# Reshaping a minibinder against a flavodoxin domain

The binder covers a mixed surface on a bacterial flavodoxin domain-containing protein. On one side is a helix studded with leucine, isoleucine and phenylalanine, ending in basic residues. On the other are loops carrying aromatic and acidic side chains.

Target sequence: MKTLIVCASRYGSTLTIGRWIADRLPWGTVDVYPVDRAPGPEGYELIFLGGGVYDEGVSKEIISYARKNVDSLKNKRIVLFAVCLDTKGVYVPEGKFYGGWHYLNSLLELMKGFPPVYAGLLSGEINPKKLTETDYRLLKVFYGKILKRNITEVPYKTMMSKPEVWEFVEKVLARLEGGF

Starting binder, 66 residues in three helices: MSEEERAEKIEQFFRNIKETGKIPSPDDDDEPITLTPEEQESFVYLITQFGDPEAYDELLERYGLN

This is the structural model for those sequences.
Amino acid sequence: MKTLIVCASRYGSTLTIGRWIADRLPWGTVDVYPVDRAPGPEGYELIFLGGGVYDEGVSKEIISYARKNVDSLKNKRIVLFAVCLDTKGVYVPEGKFYGGWHYLNSLLELMKGFPPVYAGLLSGEINPKKLTETDYRLLKVFYGKILKRNITEVPYKTMMSKPEVWEFVEKVLARLEGGF
Amino acid sequence: MSEEERAEKIEQFFRNIKETGKIPSPDDDDEPITLTPEEQESFVYLITQFGDPEAYDELLERYGLN
């Protein structure tokens, strides 16, 4: 199944997760692109659209890609994912989303009438070596002033998990097999 | 508390910061932290990307929102 994975990634974690999805899919025809270099979905059968969460939703770049290509996407099998650290309670196996599933609302509204095969949240990471000076300082405020943790530096922290991504892929494959 | 109620409280907390540019202290005696316009724009993004379930539970506990 010819597959395209489009990732909107501020610090690279969404693109890394996109590559892990590609490695787990049981076929070799999978192309992974950052959103700013992604081709149109023409010629692909399965499309993954993923982005980091900004404010209360996925990044504007992945929304813009989907809007630009909506006519082609209507004839494709679509999988949505968002990358954030708070993924608990965001969806259940019955295809309903609770809590943070509003992060995908802009994409879901755009795809009203041709719903995705599957959608979900995947865990991200904090890598202080990749942060801008401003972003680093803000995380120090969050951990030091809001949470009152005793820290001197922003720590590396990852909730990124290959087993989590593998489970996500298995749910996608089950939906493709059982019809959607 | 339901997951939906939890999410609403967390989002309201950060929405208030985005609207006011101030981070309230959980302690009555401490002054709020004032964000610059640049910091205000980035702060909610960073926390929604980088706050984990443990961090959000700690936030709710410290602010008495749980």

All structures here are computed, and every verdict on binding comes from a prediction rather than a measurement. Each mutant is compared with the working design, the best so far, which is replaced only when a mutant ranks better.

## F50->Y

Binder F50, in helix 2, nestles among target Y11, E125, I126, L131 and L139. What does adding a hydroxyl do?

The ranking hardly moves, so F50 stays. Tyrosine keeps only I126, a loss of contacts that the outcome does not reflect.

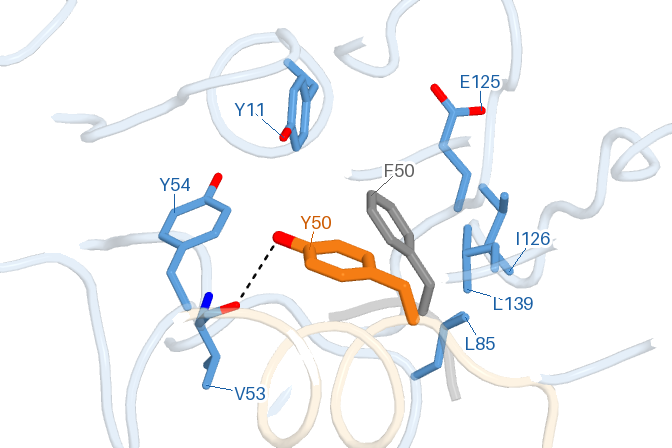
F50->Y near target Y11, I126 and L139, with the old side chain gray, the new one orange and target residues blue. In every panel, a dashed line is a polar contact in that particular model; some don't hold up in repeat predictions, and the text doesn't count them.

## A7->R and T48->L

Binder A7, in helix 1, touches target G99, while T48, in helix 2, grazes target V53, C84 and L85. How do larger side chains fare?

This mutant ranks better and becomes the working design. R7 lies along target G100, W101 and H102, hydrogen-bonding to the histidine. Binder L48 and F14 also reach W101. Covering that tryptophan probably helps, though neither swap can claim the credit alone.

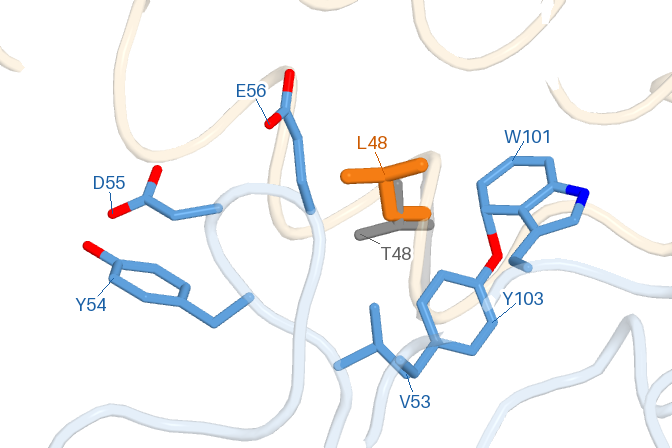
T48->L beside target V53, E56, W101 and Y103.

## E3->A and D52->Q

Binder E3, in helix 1, skims target K88, G99 and G100. Loop residue D52 touches target L85 and forms a salt bridge with K157. What follows from removing both charges?

The pair ranks worse and is dropped. A3 has no lasting contact, and Q52 touches both old neighbours without the bridge. Binder E54 takes over pairing with K157, so lost charge alone is an uncertain explanation.

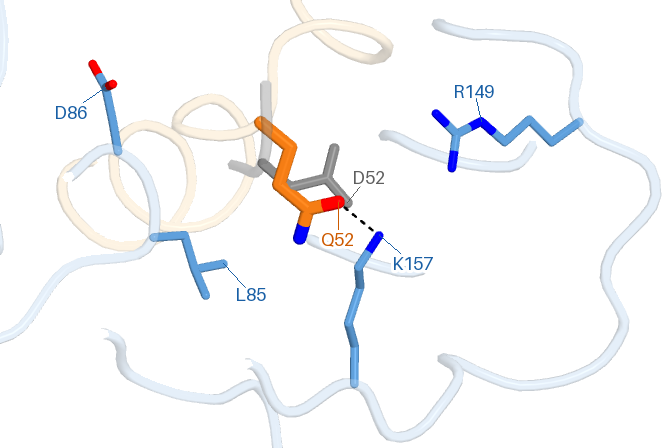
D52->Q near target L85 and K157.

## Y45->S and D52->T

Binder Y45, in helix 2, rests against target R10, Y11, V53 and Y54, while D52 meets target L85 and K157. What happens with a small hydroxyl side chain at each?

The mutant ranks better, and both swaps are kept. S45 retains target Y54 and hydrogen-bonds to target D55, including its backbone. T52 keeps only L85, so its predecessor's bridge seems dispensable. Serine may let the helix settle against the loop, but the swaps are not separated.

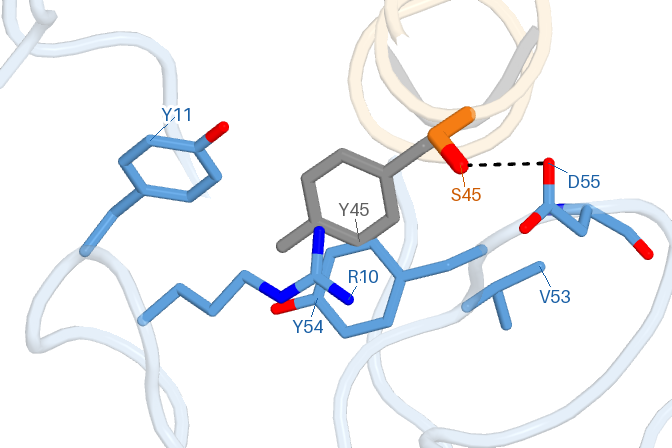
Y45->S beside target Y54 and D55.

## E3->S

Binder E3 now touches target K88 but also sits near the like-charged D86. How does neutral serine compare?

It ranks worse, and E3 remains. S3 merely brushes target V90. The K88 contact may outweigh any repulsion, or glutamate may suit the binder's helix better.

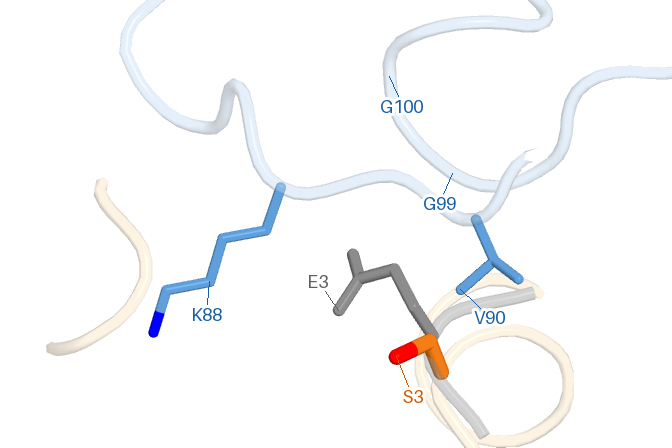
E3->S near target K88 and V90.

## E58->R

Binder E58, in helix 3, touches target L147 and forms a salt bridge with R149. What does reversing its charge do?

Arginine ranks better and joins the working design. Although close to the positive R149, it keeps L147 and hydrogen-bonds to that residue's backbone. Binder R62 shifts its bonds to the backbone of target K145 and I146. The arginines plausibly cap the exposed carbonyls at this helix end.

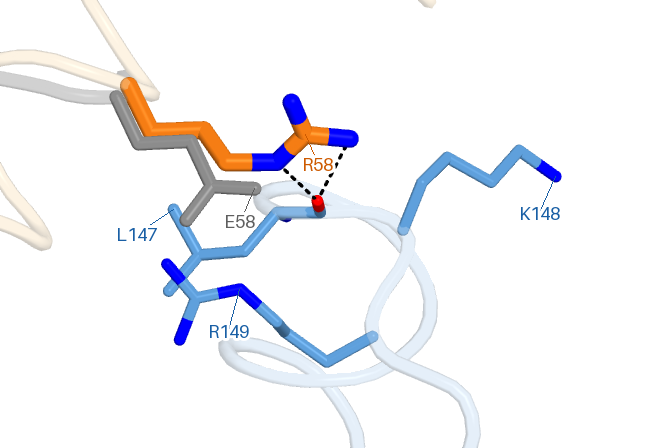
E58->R beside target L147, K148 and R149.

## S42->R and F50->Y

Binder S42, in helix 2, grazes target L138, and F50 sits among target Y11, E125, I126, L131 and L139. How does enlarging both turn out?

The result ranks far worse and is set aside. R42 bridges to target D135 but approaches the positive R10. Y50 gains target L85 while losing Y11, E125 and L131, and binder R6 loses its bridge to target D86. Either swap could be responsible.

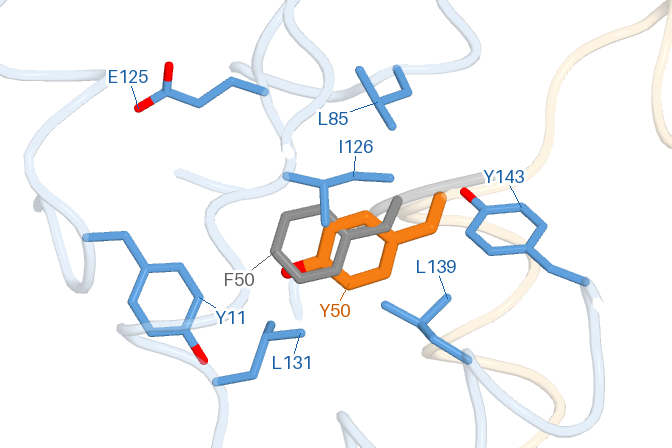
F50->Y among target L85, I126 and L139.

## K18->R and F50->Y

Binder K18, in helix 1, forms a salt bridge with target D55, while F50 occupies its pocket by target I126. What do two conservative swaps bring?

They rank far worse, leaving the working design unchanged. R18 finds no stable partner, Y50 loses target L131 and L139, and the backbone bond between binder G51 and target D86 disappears. Losses at both sites may contribute.

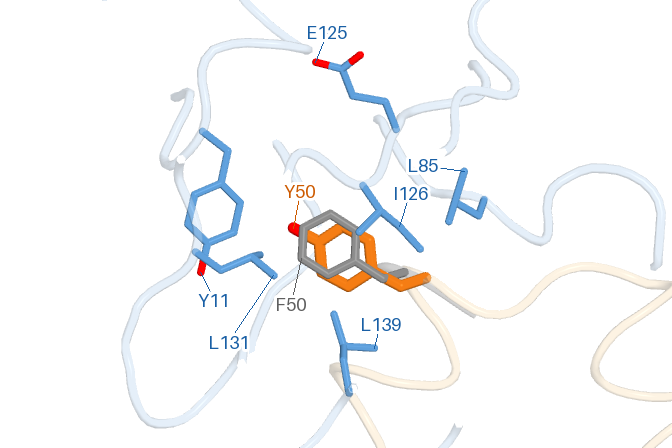
F50->Y among target Y11, L85, E125 and I126.

## F50->Y and G51->I

Just past F50 and its pocket, binder loop residue G51 makes a backbone hydrogen bond with target D86. What if it gains a branched side chain while F50 becomes tyrosine?

This mutant ranks far worse and is discarded. I51 touches target F142 but loses the backbone bond, and Y50 keeps only target I126 and L139. Since tyrosine alone was neutral earlier, suspicion falls on isoleucine, which may not fit a turn that suits glycine.

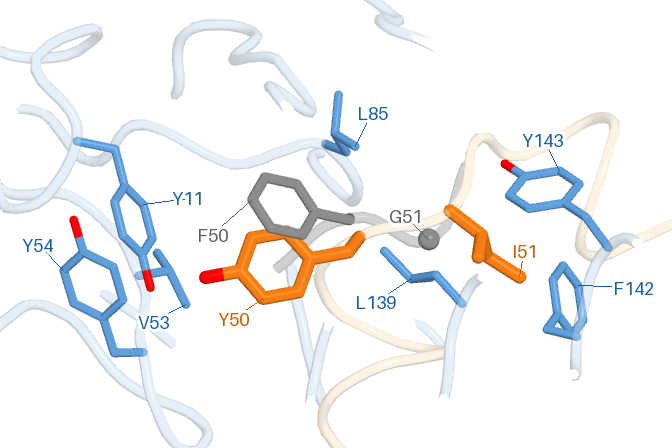
F50->Y and G51->I near target L139 and F142.

## E11->L and I47->V

Binder E11, in helix 1, lies at the fringe of target E56, and I47, in helix 2, contacts target F142. What comes of removing a charge and trimming a methyl group?

The mutant ranks better, and both swaps carry forward. L11 rests against target E56 and H102. V47 keeps F142, which binder F14 now reaches too. Replacing an acid beside another acid is a plausible benefit, though valine may share the credit.

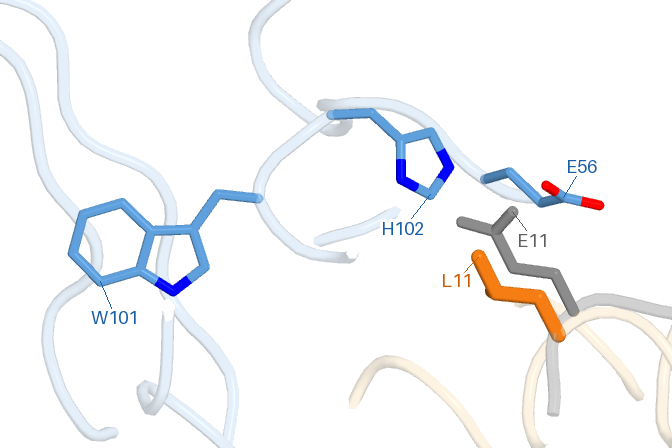
E11->L beside target E56, W101 and H102.

## R7->F and F13->W

In helix 1, binder R7 touches target G99 and G100 and bonds to the K88 backbone, while F13 contacts target I146. How do new aromatic rings fare?

They rank far worse, and neither is kept. The binder shifts, with F7 against target V90 and W13 still on I146. The bridge from binder R6 to target D86 goes. Lost hydrogen bonding or added bulk could drive the movement.

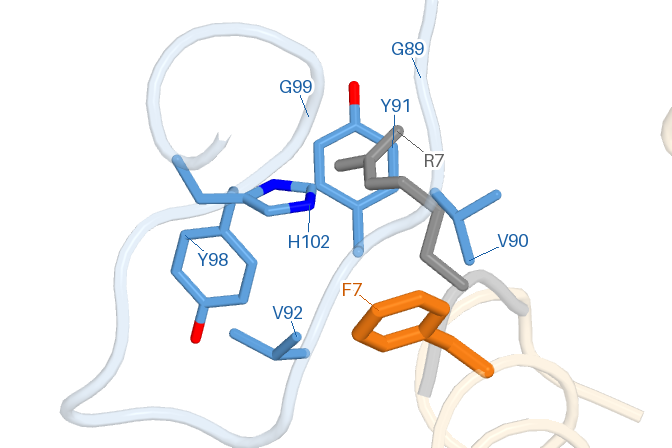
R7->F near target V90, G99 and H102.

## K18->R

Binder K18 pairs with target D55. What does arginine do here on its own?

It ranks far worse, so lysine stays. R18 bridges to both target D55 and E56, while binder F13 loses target I146. These contacts do not readily explain so large a drop.

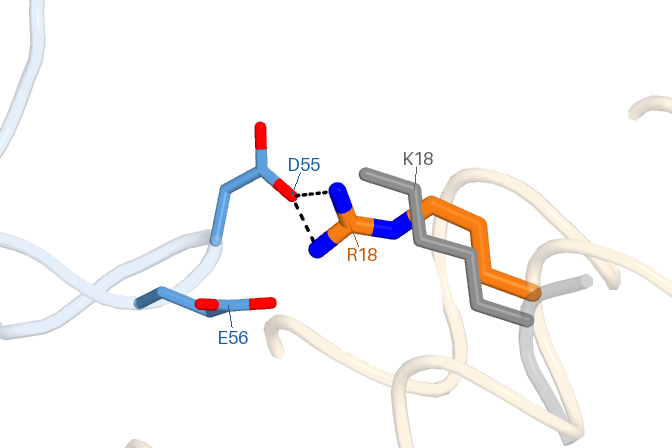
K18->R beside target D55 and E56.

## K18->R and D30->E

Binder K18 meets target D55, and loop residue D30 brushes target K145. What happens when both lengthen but keep their charges?

Again the mutant ranks far worse and is dropped. R18 keeps its bridge and E30 gains one with target K148, but binder A55 loses target L147. Arginine at 18 is the likelier cause, given its result alone.

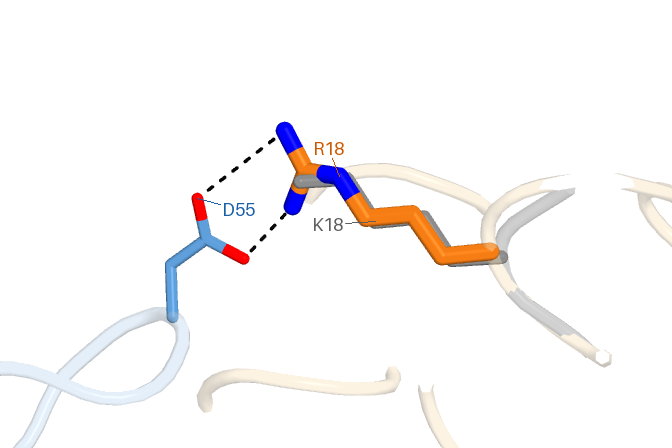
K18->R beside target D55.

## S45->Y and Y56->K

Binder S45 touches target Y54 and bonds to the backbone of target D55. Binder Y56, in helix 3, leans on target D86. What if one gains a ring and the other gives one up?

The pair ranks far worse and goes no further. The binder moves, Y45 touches target Y11 and Y54 without the hydrogen bond, and K56 has no consistent contact. This fits a preference for serine at 45, but losing Y56 could matter as much.

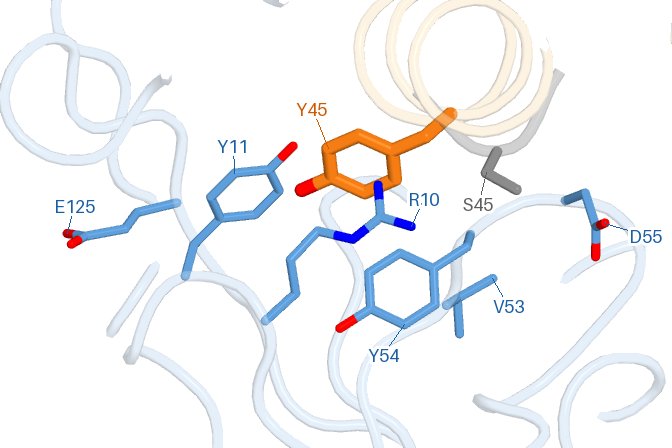
S45->Y near target Y11, Y54 and D55.

## A55->D

Binder A55, in helix 3, touches target F142 and L147. How does an acid fare beside these nonpolar residues?

Aspartate ranks better and enters the working design. It keeps both contacts and adds a salt bridge to target R149, probably offsetting the nearby positive charge of binder R58.

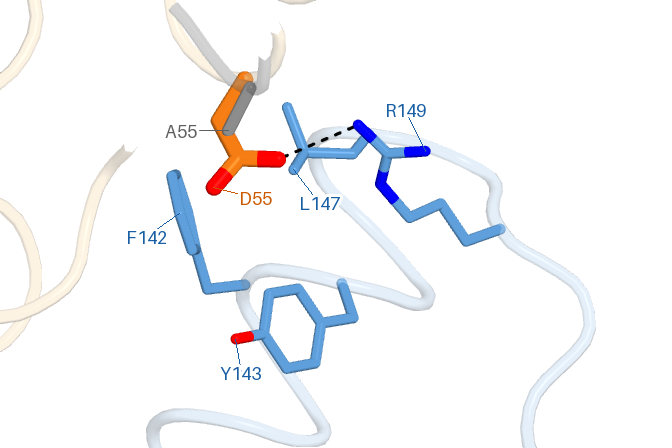
A55->D beside target F142, L147 and R149.

## R58->E

Binder R58 touches target L147 and bonds to the backbone of L147 and K148, close to R149. What does restoring glutamate do now?

The two rank about level, so R58 stays. E58 keeps L147 and trades the backbone bonds for a bridge to R149. Arginine's earlier advantage seems to depend on the surrounding design.

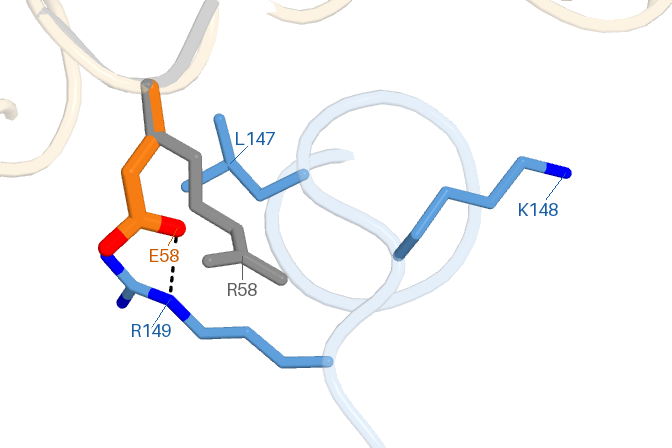
R58->E beside target L147, K148 and R149.

## R7->L and I23->V

Binder R7 now bonds to the target G100 backbone and lies along W101 and H102. Loop residue I23 touches target I146. How do shorter, nonpolar side chains compare?

This mutant ranks far worse and is not kept. V23 retains I146, but L7 meets only target V90, and binder I10 and L11 lose W101. Losing arginine probably loosens helix 1, though that swap is not isolated.

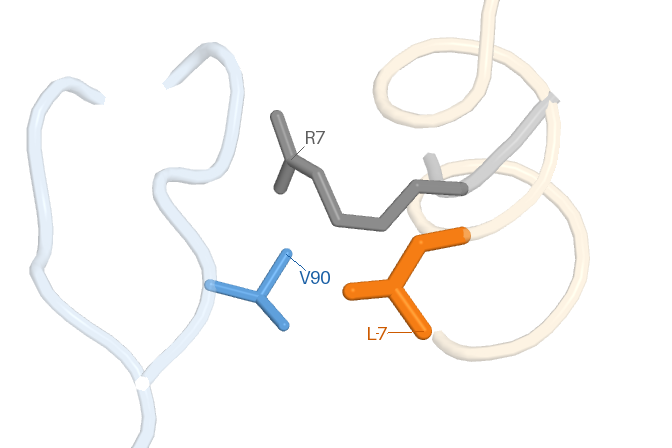
R7->L near target V90, with the old binder laid onto the new pose.

## E39->T and L48->N

In helix 2, binder E39 bridges to target R137 and touches L138, while L48 contacts target E56, W101 and Y103. What do neutral polar replacements do?

They rank far worse, and the working design stands. T39 keeps only L138. N48 bonds to the backbone of target D55 but leaves the aromatic rings. One hydrogen bond probably cannot repay the lost bridge and nonpolar contact.

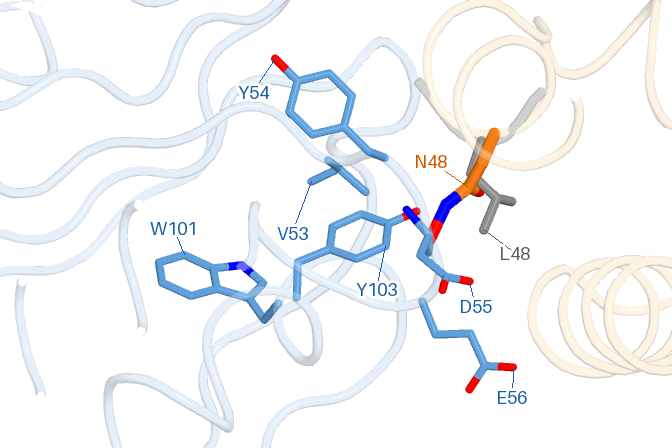
L48->N near target D55, W101 and Y103.

## What this target wants

The best design carries A7->R, E11->L, Y45->S, I47->V, T48->L, D52->T, A55->D and E58->R. It ranks far better than the start, with a confidently predicted interface.

Final binder: MSEEERREKILQFFRNIKETGKIPSPDDDDEPITLTPEEQESFVSLVLQFGTPEDYDRLLERYGLN

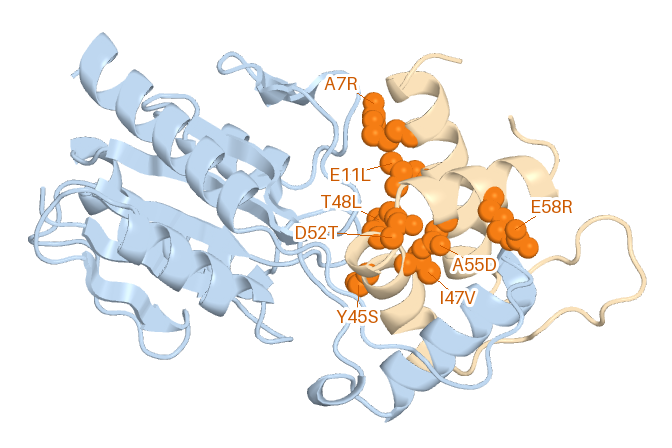
The final complex, with the target pale blue, the binder pale orange and the changed side chains as orange spheres.

The predictions favor a nonpolar centre. Binder L46 and F50 cover the region around target L139, while F14 and V47 meet F142, and F13, I23, F43, L59 and Y63 surround I146. Target W101 is covered by binder I10, L11 and L48, with R7 alongside to bond to the loop's backbone.

Around that centre, they favor a small hydrogen-bonding residue at binder position 45, glycine at 51 and aspartate at 55 facing target R149. Binder K18 pairs with target D55, E39 with target R137, and R6 with target D86, a bridge missing from many of the poorest mutants. Position 58 accepts either arginine or glutamate in the final setting.

The clearest swaps to avoid are K18->R and, less strongly, E3->S. Combinations that make position 7 nonpolar, 48 polar or 51 bulky also rank poorly, and tyrosine at 50 never brings a predicted gain.